A tyrosine on a helix lined with acidic side chains was the landmark of this binding site. The target was an Lrp/AsnC ligand binding domain-containing protein from Thiothrix sp., and the binder was an antibody Fv. Every structure and binding effect described here was computed, and none was measured.

Target sequence: MNCVFVQLRCKPGTTYAVADEIYERDIVSELYSTSGEFDLLLKIYIPHDEDIGKFLNERILDIPNIKRSLTTLTFKAF

Starting design: VH: EVQLVESGGGLVQPGGSLRLSCAASGFTLSDHNMSWVRQAPGKGLEWVSVIWRDGRINYADSVKGRFTISRHNSKNTLYLQMNSLRAEDTAVYYCARGASRFDVWGQGTTVTVSS VL: DIVMTQSPSFLSASVGDRVTITCRASQGLEFQILAWYQQKPGKAPKLLIYATSLLASGVPSRFSGSGSGTEFTLTISSLQPEDFATYYCQQRELGSPTTFGQGTKLEIK

Predicted complex (target, then binder):
Amino acid sequence: MNCVFVQLRCKPGTTYAVADEIYERDIVSELYSTSGEFDLLLKIYIPHDEDIGKFLNERILDIPNIKRSLTTLTFKAF
Amino acid sequence: EVQLVESGGGLVQPGGSLRLSCAASGFTLSDHNMSWVRQAPGKGLEWVSVIWRDGRINYADSVKGRFTISRHNSKNTLYLQMNSLRAEDTAVYYCARGASRFDVWGQGTTVTVSS
Amino acid sequence: DIVMTQSPSFLSASVGDRVTITCRASQGLEFQILAWYQQKPGKAPKLLIYATSLLASGVPSRFSGSGSGTEFTLTISSLQPEDFATYYCQQRELGSPTTFGQGTKLEIK
Repeated sequence: MNCVFVQLRCKPGTTYAVADEIYERDIVSELYSTSGEFDLLLKIYIPHDEDIGKFLNERILDIPNIKRSLTTLTFKAF
Repeated sequence: EVQLVESGGGLVQPGGSLRLSCAASGFTLSDHNMSWVRQAPGKGLEWVSVIWRDGRINYADSVKGRFTISRHNSKNTLYLQMNSLRAEDTAVYYCARGASRFDVWGQGTTVTVSS
Repeated sequence: DIVMTQSPSFLSASVGDRVTITCRASQGLEFQILAWYQQKPGKAPKLLIYATSLLASGVPSRFSGSGSGTEFTLTISSLQPEDFATYYCQQRELGSPTTFGQGTKLEIK
């Protein structure tokens, strides 16, 4: 499993609607609200045999009201 | 004109089996999470099972090992196979679209488990 | 499992009244993924509110939801004759099965 972090900036007033859709899709191991340039932080495990870009586009990035996203790939946990 | 229609309910003895069907129209069933929710006579709602859009399946502890959710994509139909039925399984069974909230419901089909 | 407890279990009110139904979770809900349903006798439930405060499609604006943590409310600002029904809350939390409150029956006074 690849561990991937995704940060989302949502359209103003829509953060909880985006979080509700994330829960409906059951795709995250952890979900946090954050301050700063982004509103949500997602922790996601993706199987090694899946294309990460395709996985994210099909399961997360088509959620309505996402303005920006930043994906951080991880290589190794220490 | 999104619609869900359940069928297959009836009277069955304890230990028996039934298979419920839920026909979907106006949308593609495999594009959505689909759930079964039941309601015992005079009681509230209880979630039973979900099949996620990606094919993962979860069950309520009360039905694990006895019930099997499935779908047939070309028939646009959801199923619930119920085995080893108990008196406490007596309820109206609803097919519902969703997992974290249910935005479309069928009319329900009644299952009665009685000697 | 997260237990949802509604209060009151039974409420009698008149057309035009403002009513509030409360739903309490046995533990805090991280993202307030909480829904409200209306059910009339012999009918399936109908989704009213999701994500605590978002109105479902076609639901009149007299319905509203609020809350956080363990306590959530459904408010009807001015009761109409069609609002006499049983109301259920539902929670969804990561790592837990979804559960419903026991229901609140709203009857005409």

Positions are numbered sequentially along each chain, without an antibody numbering scheme, and binder residues are labelled heavy or light. At the start, the light chain gathered around that tyrosine, target Y23, while the heavy chain faced target E24, R25 and D26. Each round mutated the best design so far, called the template, and was judged against it.

## Round 1: Heavy 33 and 99, light 50

The mutations were N to Y at heavy position 33, A to Y at heavy 99 and Y to H at light 50. Both heavy residues had hydrogen bonded to target E24, and light Y50 had rested against target D20. The variant was predicted to lose much of its affinity.

Light H50 hydrogen bonded to target D20, but heavy Y33 gave up the asparagine's bonds to target E24, and heavy R101 lost its salt bridge there. The added rings may have crowded that glutamate.

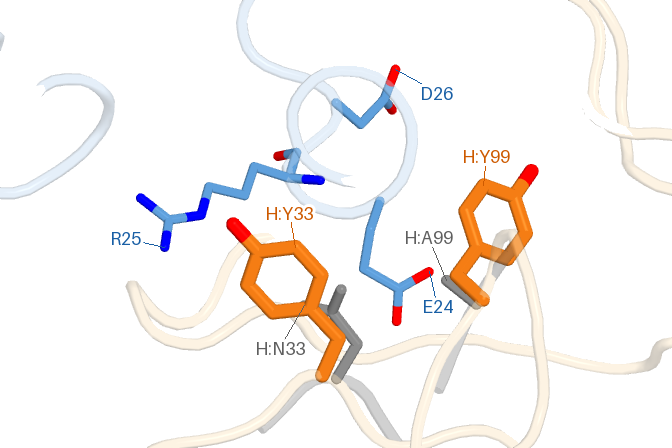
Heavy N to Y at 33 and A to Y at 99 beside target E24, R25 and D26, with old side chains gray, new ones orange and target residues blue. Throughout, dashed lines are the polar contacts of just the one model drawn; some don't hold up in repeat predictions, and the text doesn't count them.

## Round 2: Heavy 101, light 31 and 94

This round combined R to G at heavy position 101, F to L at light 31 and L to E at light 94. The arginine had paired with target D20, E21 and E24, and both light residues had touched target Y23. The computed result was far weaker binding.

No reliable pose emerged. Removing a positive charge and adding a negative one probably suited this acidic surface poorly.

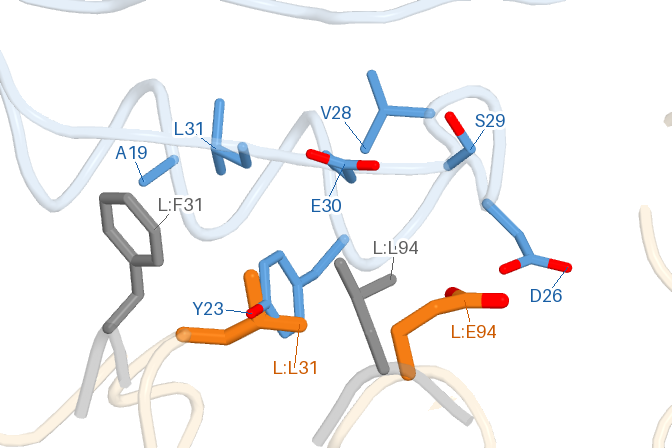
Light F to L at 31 and L to E at 94, overlaid on the template pose near target Y23 and V28.

## Round 3: Light 33

The sole mutation was I to E at light position 33, which had lain against target D20 and Y23. Our calculations indicated that it strongly disfavored complex formation.

The complex could not be modelled with confidence, but repulsion from target D20 was a plausible cause.

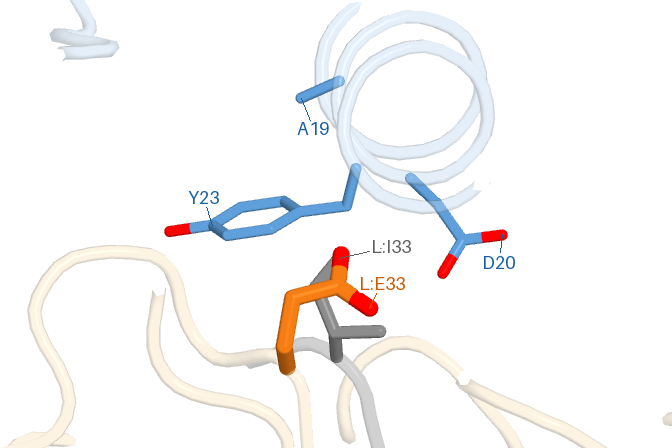
Light I to E at 33 with target A19, D20 and Y23.

## Round 4: Heavy 52, light 31 and 94

Here W to H at heavy position 52 joined F to Y at light 31 and L to F at light 94. The tryptophan had covered target R25 and D26, while the light pair had flanked target Y23. After these mutations, predicted affinity was far lower.

With no trustworthy pose, contacts could not explain the loss.

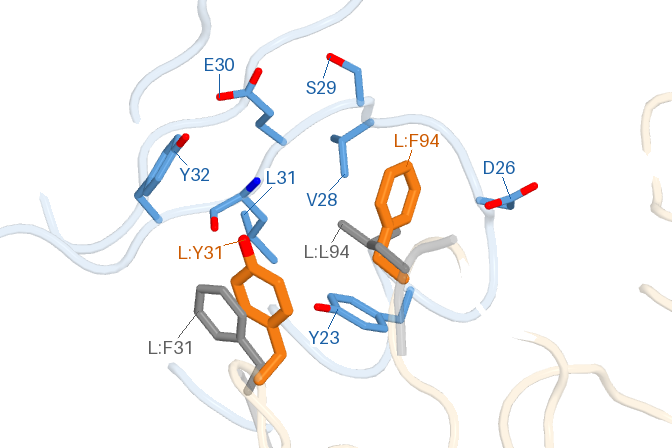
Light F to Y at 31 and L to F at 94, overlaid on the template pose near target Y23, V28 and L31.

## Round 5: Light 95

G to K at light position 95 added a long, positive side chain where there had been no steady target contact. The variant was predicted to keep about the same affinity.

The lysine only grazed target S29, apparently too little to matter, and the template kept its glycine.

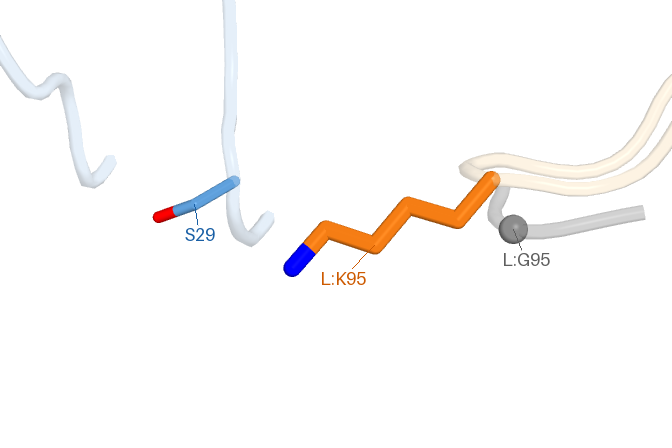
Light G to K at 95 with target S29.

## Round 6: Light 31

F to R at light position 31 replaced a ring nestled among target A19, Y23, L31, Y32, S33 and L40. This produced weaker binding in the model.

The arginine hydrogen bonded to target Y23 and leaned on it, but left the rest of the patch. In this template, a charged group seemed a poor substitute against such a largely nonpolar surface.

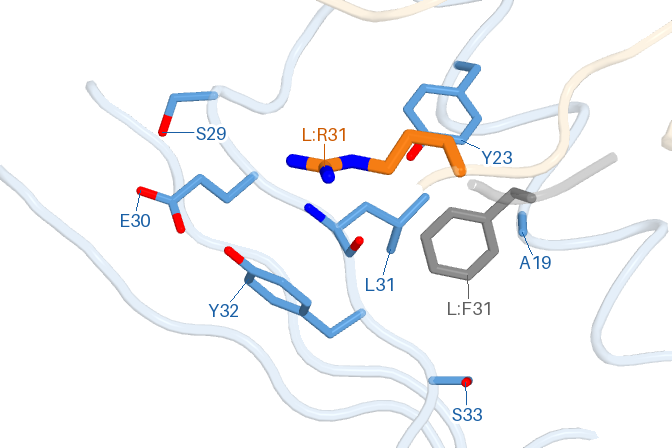
Light F to R at 31 with target A19, Y23, L31 and Y32.

## Round 7: Heavy 52 and 99, light 31

The mutations were W to E at heavy position 52, A to Y at heavy 99 and F to M at light 31. The old residues had met target R25 and D26, target E24, and the patch around target Y23, respectively. Calculations indicated that the trio strongly disfavored the complex.

No dependable pose was found. Placing a glutamate near target D26 may have contributed.

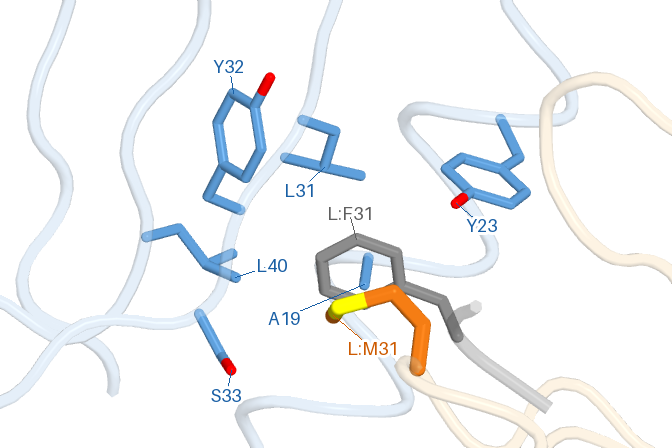
Light F to M at 31 with target A19, Y23, L31 and L40.

## Round 8: Heavy 56, 98 and 101

The heavy chain received R to T at position 56, G to Q at 98 and R to Y at 101. Between them, the arginines had formed salt bridges to target D20, E21, E24 and D26, and the glycine had brushed target E24. Afterward, computed affinity was much lower.

The pose was uncertain, though losing both partners for those acids was a likely reason.

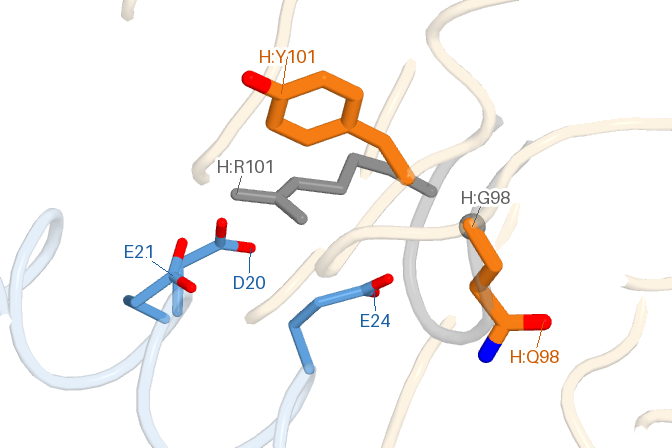
Heavy R to Y at 101 and G to Q at 98, overlaid on the template pose near target D20, E21 and E24.

## Round 9: Light 53, 93 and 95

The light chain received S to F at position 53, E to Q at 93 and G to K at 95. Only the glutamate had held a steady contact, a hydrogen bond to target Y23. The variant was predicted to gain affinity, and all three mutations entered the template.

Light F53 settled against target Y16, light K95 hydrogen bonded to target D26, and light Q93 scarcely reached target Y23. Since the lysine alone had been neutral, the new aromatic contact was an appealing explanation, but the mutations may have worked together.

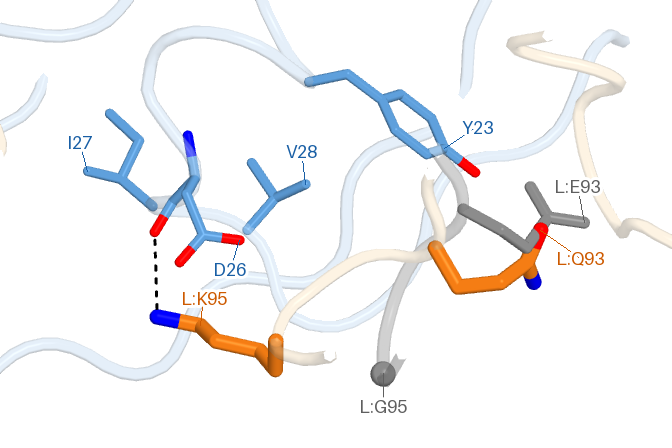
Light G to K at 95 and E to Q at 93 with target Y23, D26, I27 and V28.

## Round 10: Heavy 99, light 32 and 96

A to G at heavy position 99 came with Q to I at light 32 and S to R at light 96. The alanine's backbone had bonded to target E24, the glutamine had skimmed target Y16, and the serine had lacked a steady partner. The modelled result was tighter binding, and all three were carried forward.

Heavy G99 kept the backbone bond, light I32 just reached target Y23, and light R96 found no lasting contact. These contacts explained little. The benefit may have been indirect, as heavy D54 regained a salt bridge to target R59 that had lapsed in round 9.

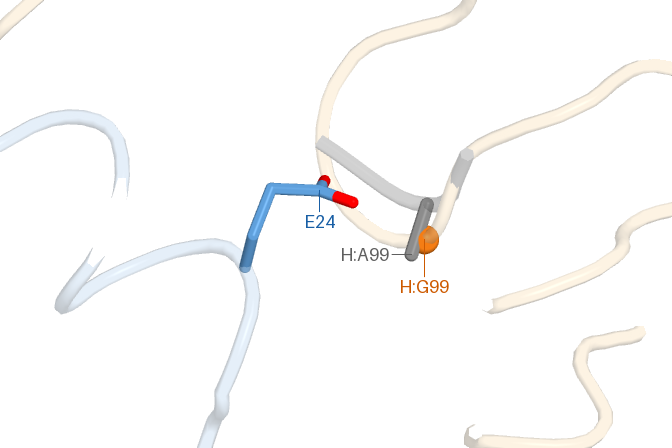
Heavy A to G at 99 with target E24.

## Round 11: Light 33

I to E at light position 33 returned in the updated template, where the isoleucine touched target A19 and Y23. Our calculations indicated that it favored complex formation, and it was kept.

The glutamate lay along target Y23 and hydrogen bonded to it. Elsewhere, heavy R53 gained bonds to target E58 and D62, while light F31 left target L31 and Y32. The same mutation had been very costly in round 3, when this position touched target D20. The intervening mutations had perhaps shifted the loop enough for a carboxylate to reach the tyrosine with less repulsion.

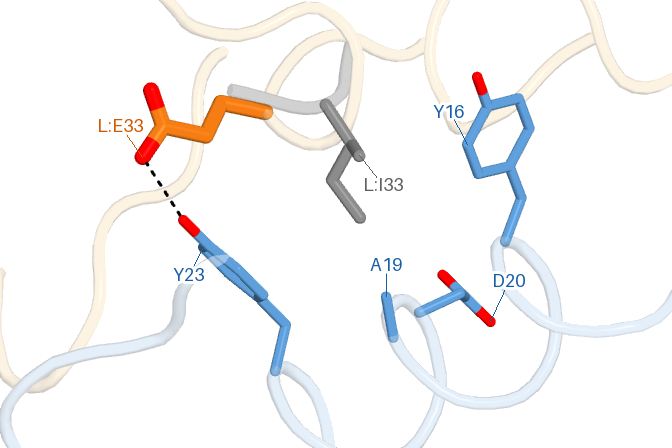
Light I to E at 33 with target Y16, A19, D20 and Y23.

## Round 12: Light 32, 93 and 95

The light mutations were I to Y at position 32, Q to M at 93 and K to N at 95. The isoleucine had sat against target A19, D20 and Y23, the glutamine had made only glancing contacts, and the lysine's backbone had bonded to target D26. Predicted affinity afterward was far lower.

Light Y32 no longer touched target D20, light M93 had no steady partner, and light N95 lost the backbone bond. Extra bulk and the missing positive charge could both have mattered.

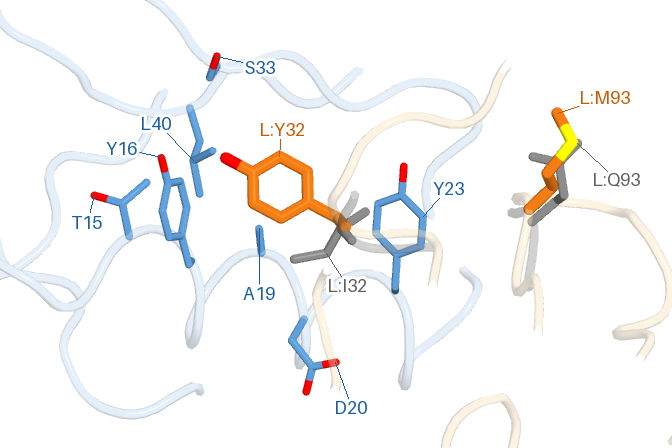
Light I to Y at 32 and Q to M at 93 with target Y16, A19, D20 and Y23.

## Round 13: Heavy 54

D to G at heavy position 54 replaced the partner of target R59. The variant was expected to lose a great deal of affinity.

The glycine made no steady contact, the pose shifted, and heavy R53 let go of target E58 and D62. The salt bridge had probably anchored this edge of the interface, although glycine may also have loosened the loop.

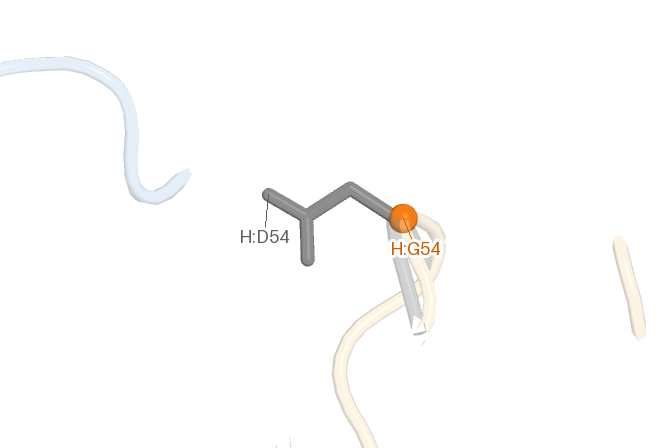
Heavy D to G at 54, with the old binder overlaid on the new pose.

## Round 14: Heavy 56

R to K at heavy position 56 changed a residue that had paired with target D26 and hydrogen bonded to the backbone of target R25 and D26. The swap produced weaker predicted binding.

Lysine preserved the interactions with target D26 but missed the backbone of target R25. Arginine's broad, branched tip apparently offered something that charge alone did not.

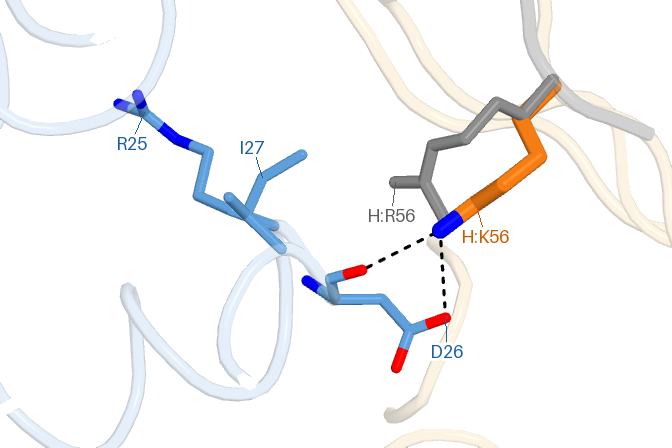
Heavy R to K at 56 with target R25, D26 and I27.

## Round 15: Heavy 52, light 32 and 33

W to Y at heavy position 52 accompanied I to E at light 32 and E to Q at light 33. The tryptophan had rested on target D26, and both light residues had touched target Y23. Calculations indicated that the set was roughly neutral toward complex formation, so the template stayed.

Heavy Y52 added a hydrogen bond to target D26, and light F31 returned to its earlier patch. Meanwhile, light E32 lost the isoleucine's packing, and light Q33 made no hydrogen bond to target Y23. Gains and losses may have cancelled.

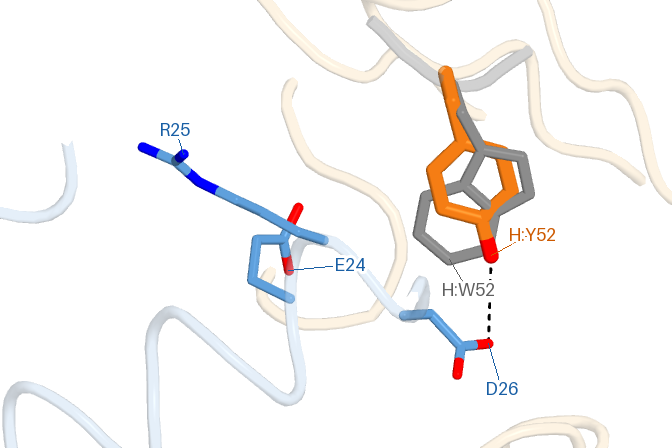
Heavy W to Y at 52 with target E24, R25 and D26.

## Round 16: Heavy 56

R to I at heavy position 56 put a nonpolar side chain in place of the arginine bonded to target R25 and D26. After this mutation, modelled affinity was far lower.

Isoleucine made no lasting contact. Together with lysine's smaller penalty, this suggested that both positive charge and hydrogen bonding reach counted here.

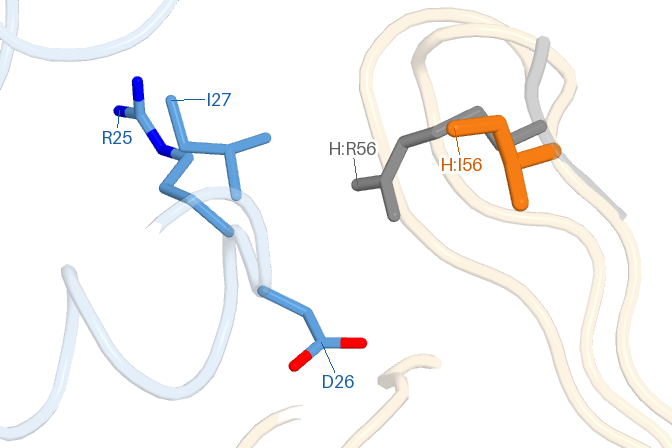
Heavy R to I at 56 with target R25, D26 and I27.

## Round 17: Light 50, 53 and 94

The light chain received Y to K at position 50, F to Y at 53 and L to I at 94. The old residues had touched, in order, target D20, target Y16, and target Y23, V28 and E30. The variant was predicted to lose affinity.

Light K50 formed a salt bridge with target D20, and light Y53 stayed on target Y16. However, light I94 lost target E30, and heavy R101 lost its backbone bond to target E24. The new charge pair seemingly could not offset a poorer fit.

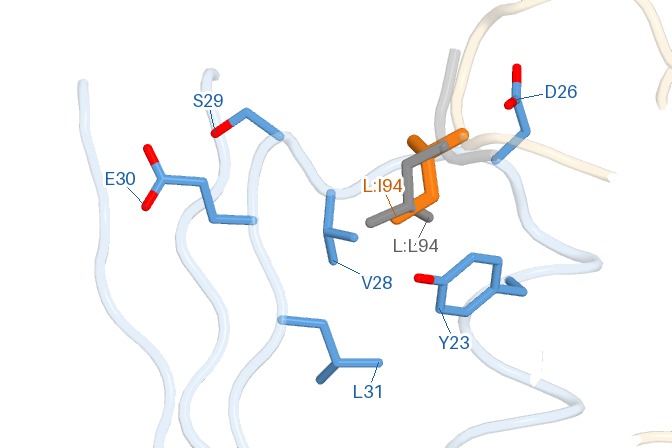
Light L to I at 94 with target Y23, V28 and E30.

## Round 18: Light 50

Y to D at light position 50 altered the framework residue resting on target D20. The computed result was much weaker binding.

No convincing pose remained. Trading a ring for a carboxylate beside another carboxylate probably both removed packing and introduced repulsion.

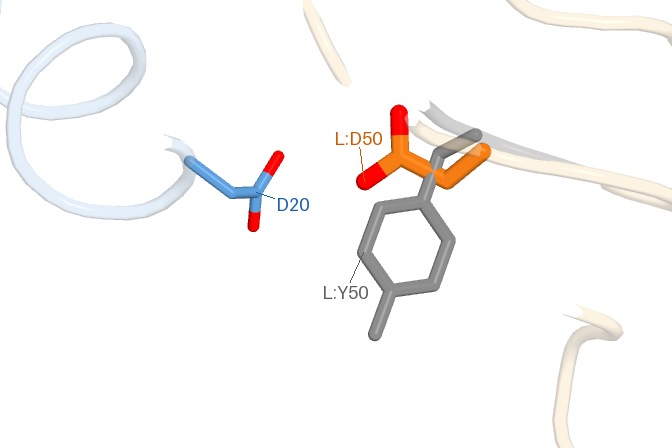
Light Y to D at 50, overlaid on the template pose beside target D20.

## The resulting design and its target

The best design was the template from round 11, predicted to bind far better than the start. It carried heavy G99 and light I32, E33, F53, Q93, K95 and R96.

Final design: VH: EVQLVESGGGLVQPGGSLRLSCAASGFTLSDHNMSWVRQAPGKGLEWVSVIWRDGRINYADSVKGRFTISRHNSKNTLYLQMNSLRAEDTAVYYCARGGSRFDVWGQGTTVTVSS VL: DIVMTQSPSFLSASVGDRVTITCRASQGLEFIELAWYQQKPGKAPKLLIYATFLLASGVPSRFSGSGSGTEFTLTISSLQPEDFATYYCQQRQLKRPTTFGQGTKLEIK

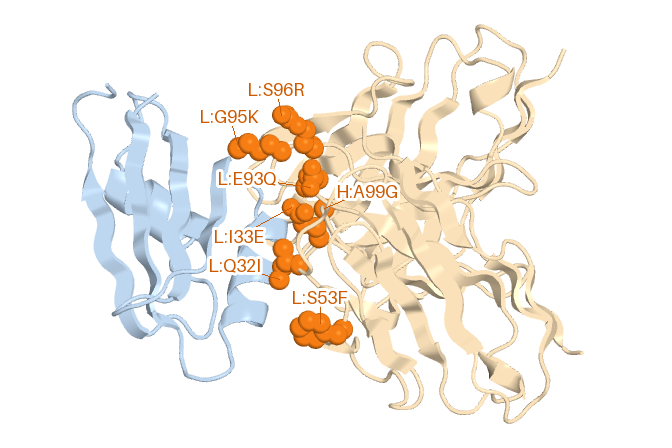
The whole final complex, with the target pale blue, the binder pale orange and side chains that differ from the start as orange spheres.

The predictions favored a binder that met the target's acids with arginines: heavy R101 at target D20 and E21, light R92 at target D20, and heavy R56 at target D26, where even lysine fell short. Target E24 was held by hydrogen bonds from compact residues, heavy N33, G99 and S100. Target R59 called for the opposite charge, supplied by heavy D54.

Along the helix and the adjoining loop, the favored light chain offered aromatic rings at positions 31, 50 and 53 and aliphatic side chains at 32 and 94, covering target Y16, A19, D20, Y23 and V28. Several of these were changed only in combination, so their individual worth remained uncertain. Glutamate at light 33 suited target Y23, but only in the later template.

The calculations argued against removing heavy R56 or D54 and against putting an acid directly beside target D20. Less directly, they also warned against replacing heavy R101 or crowding target E24 with large rings.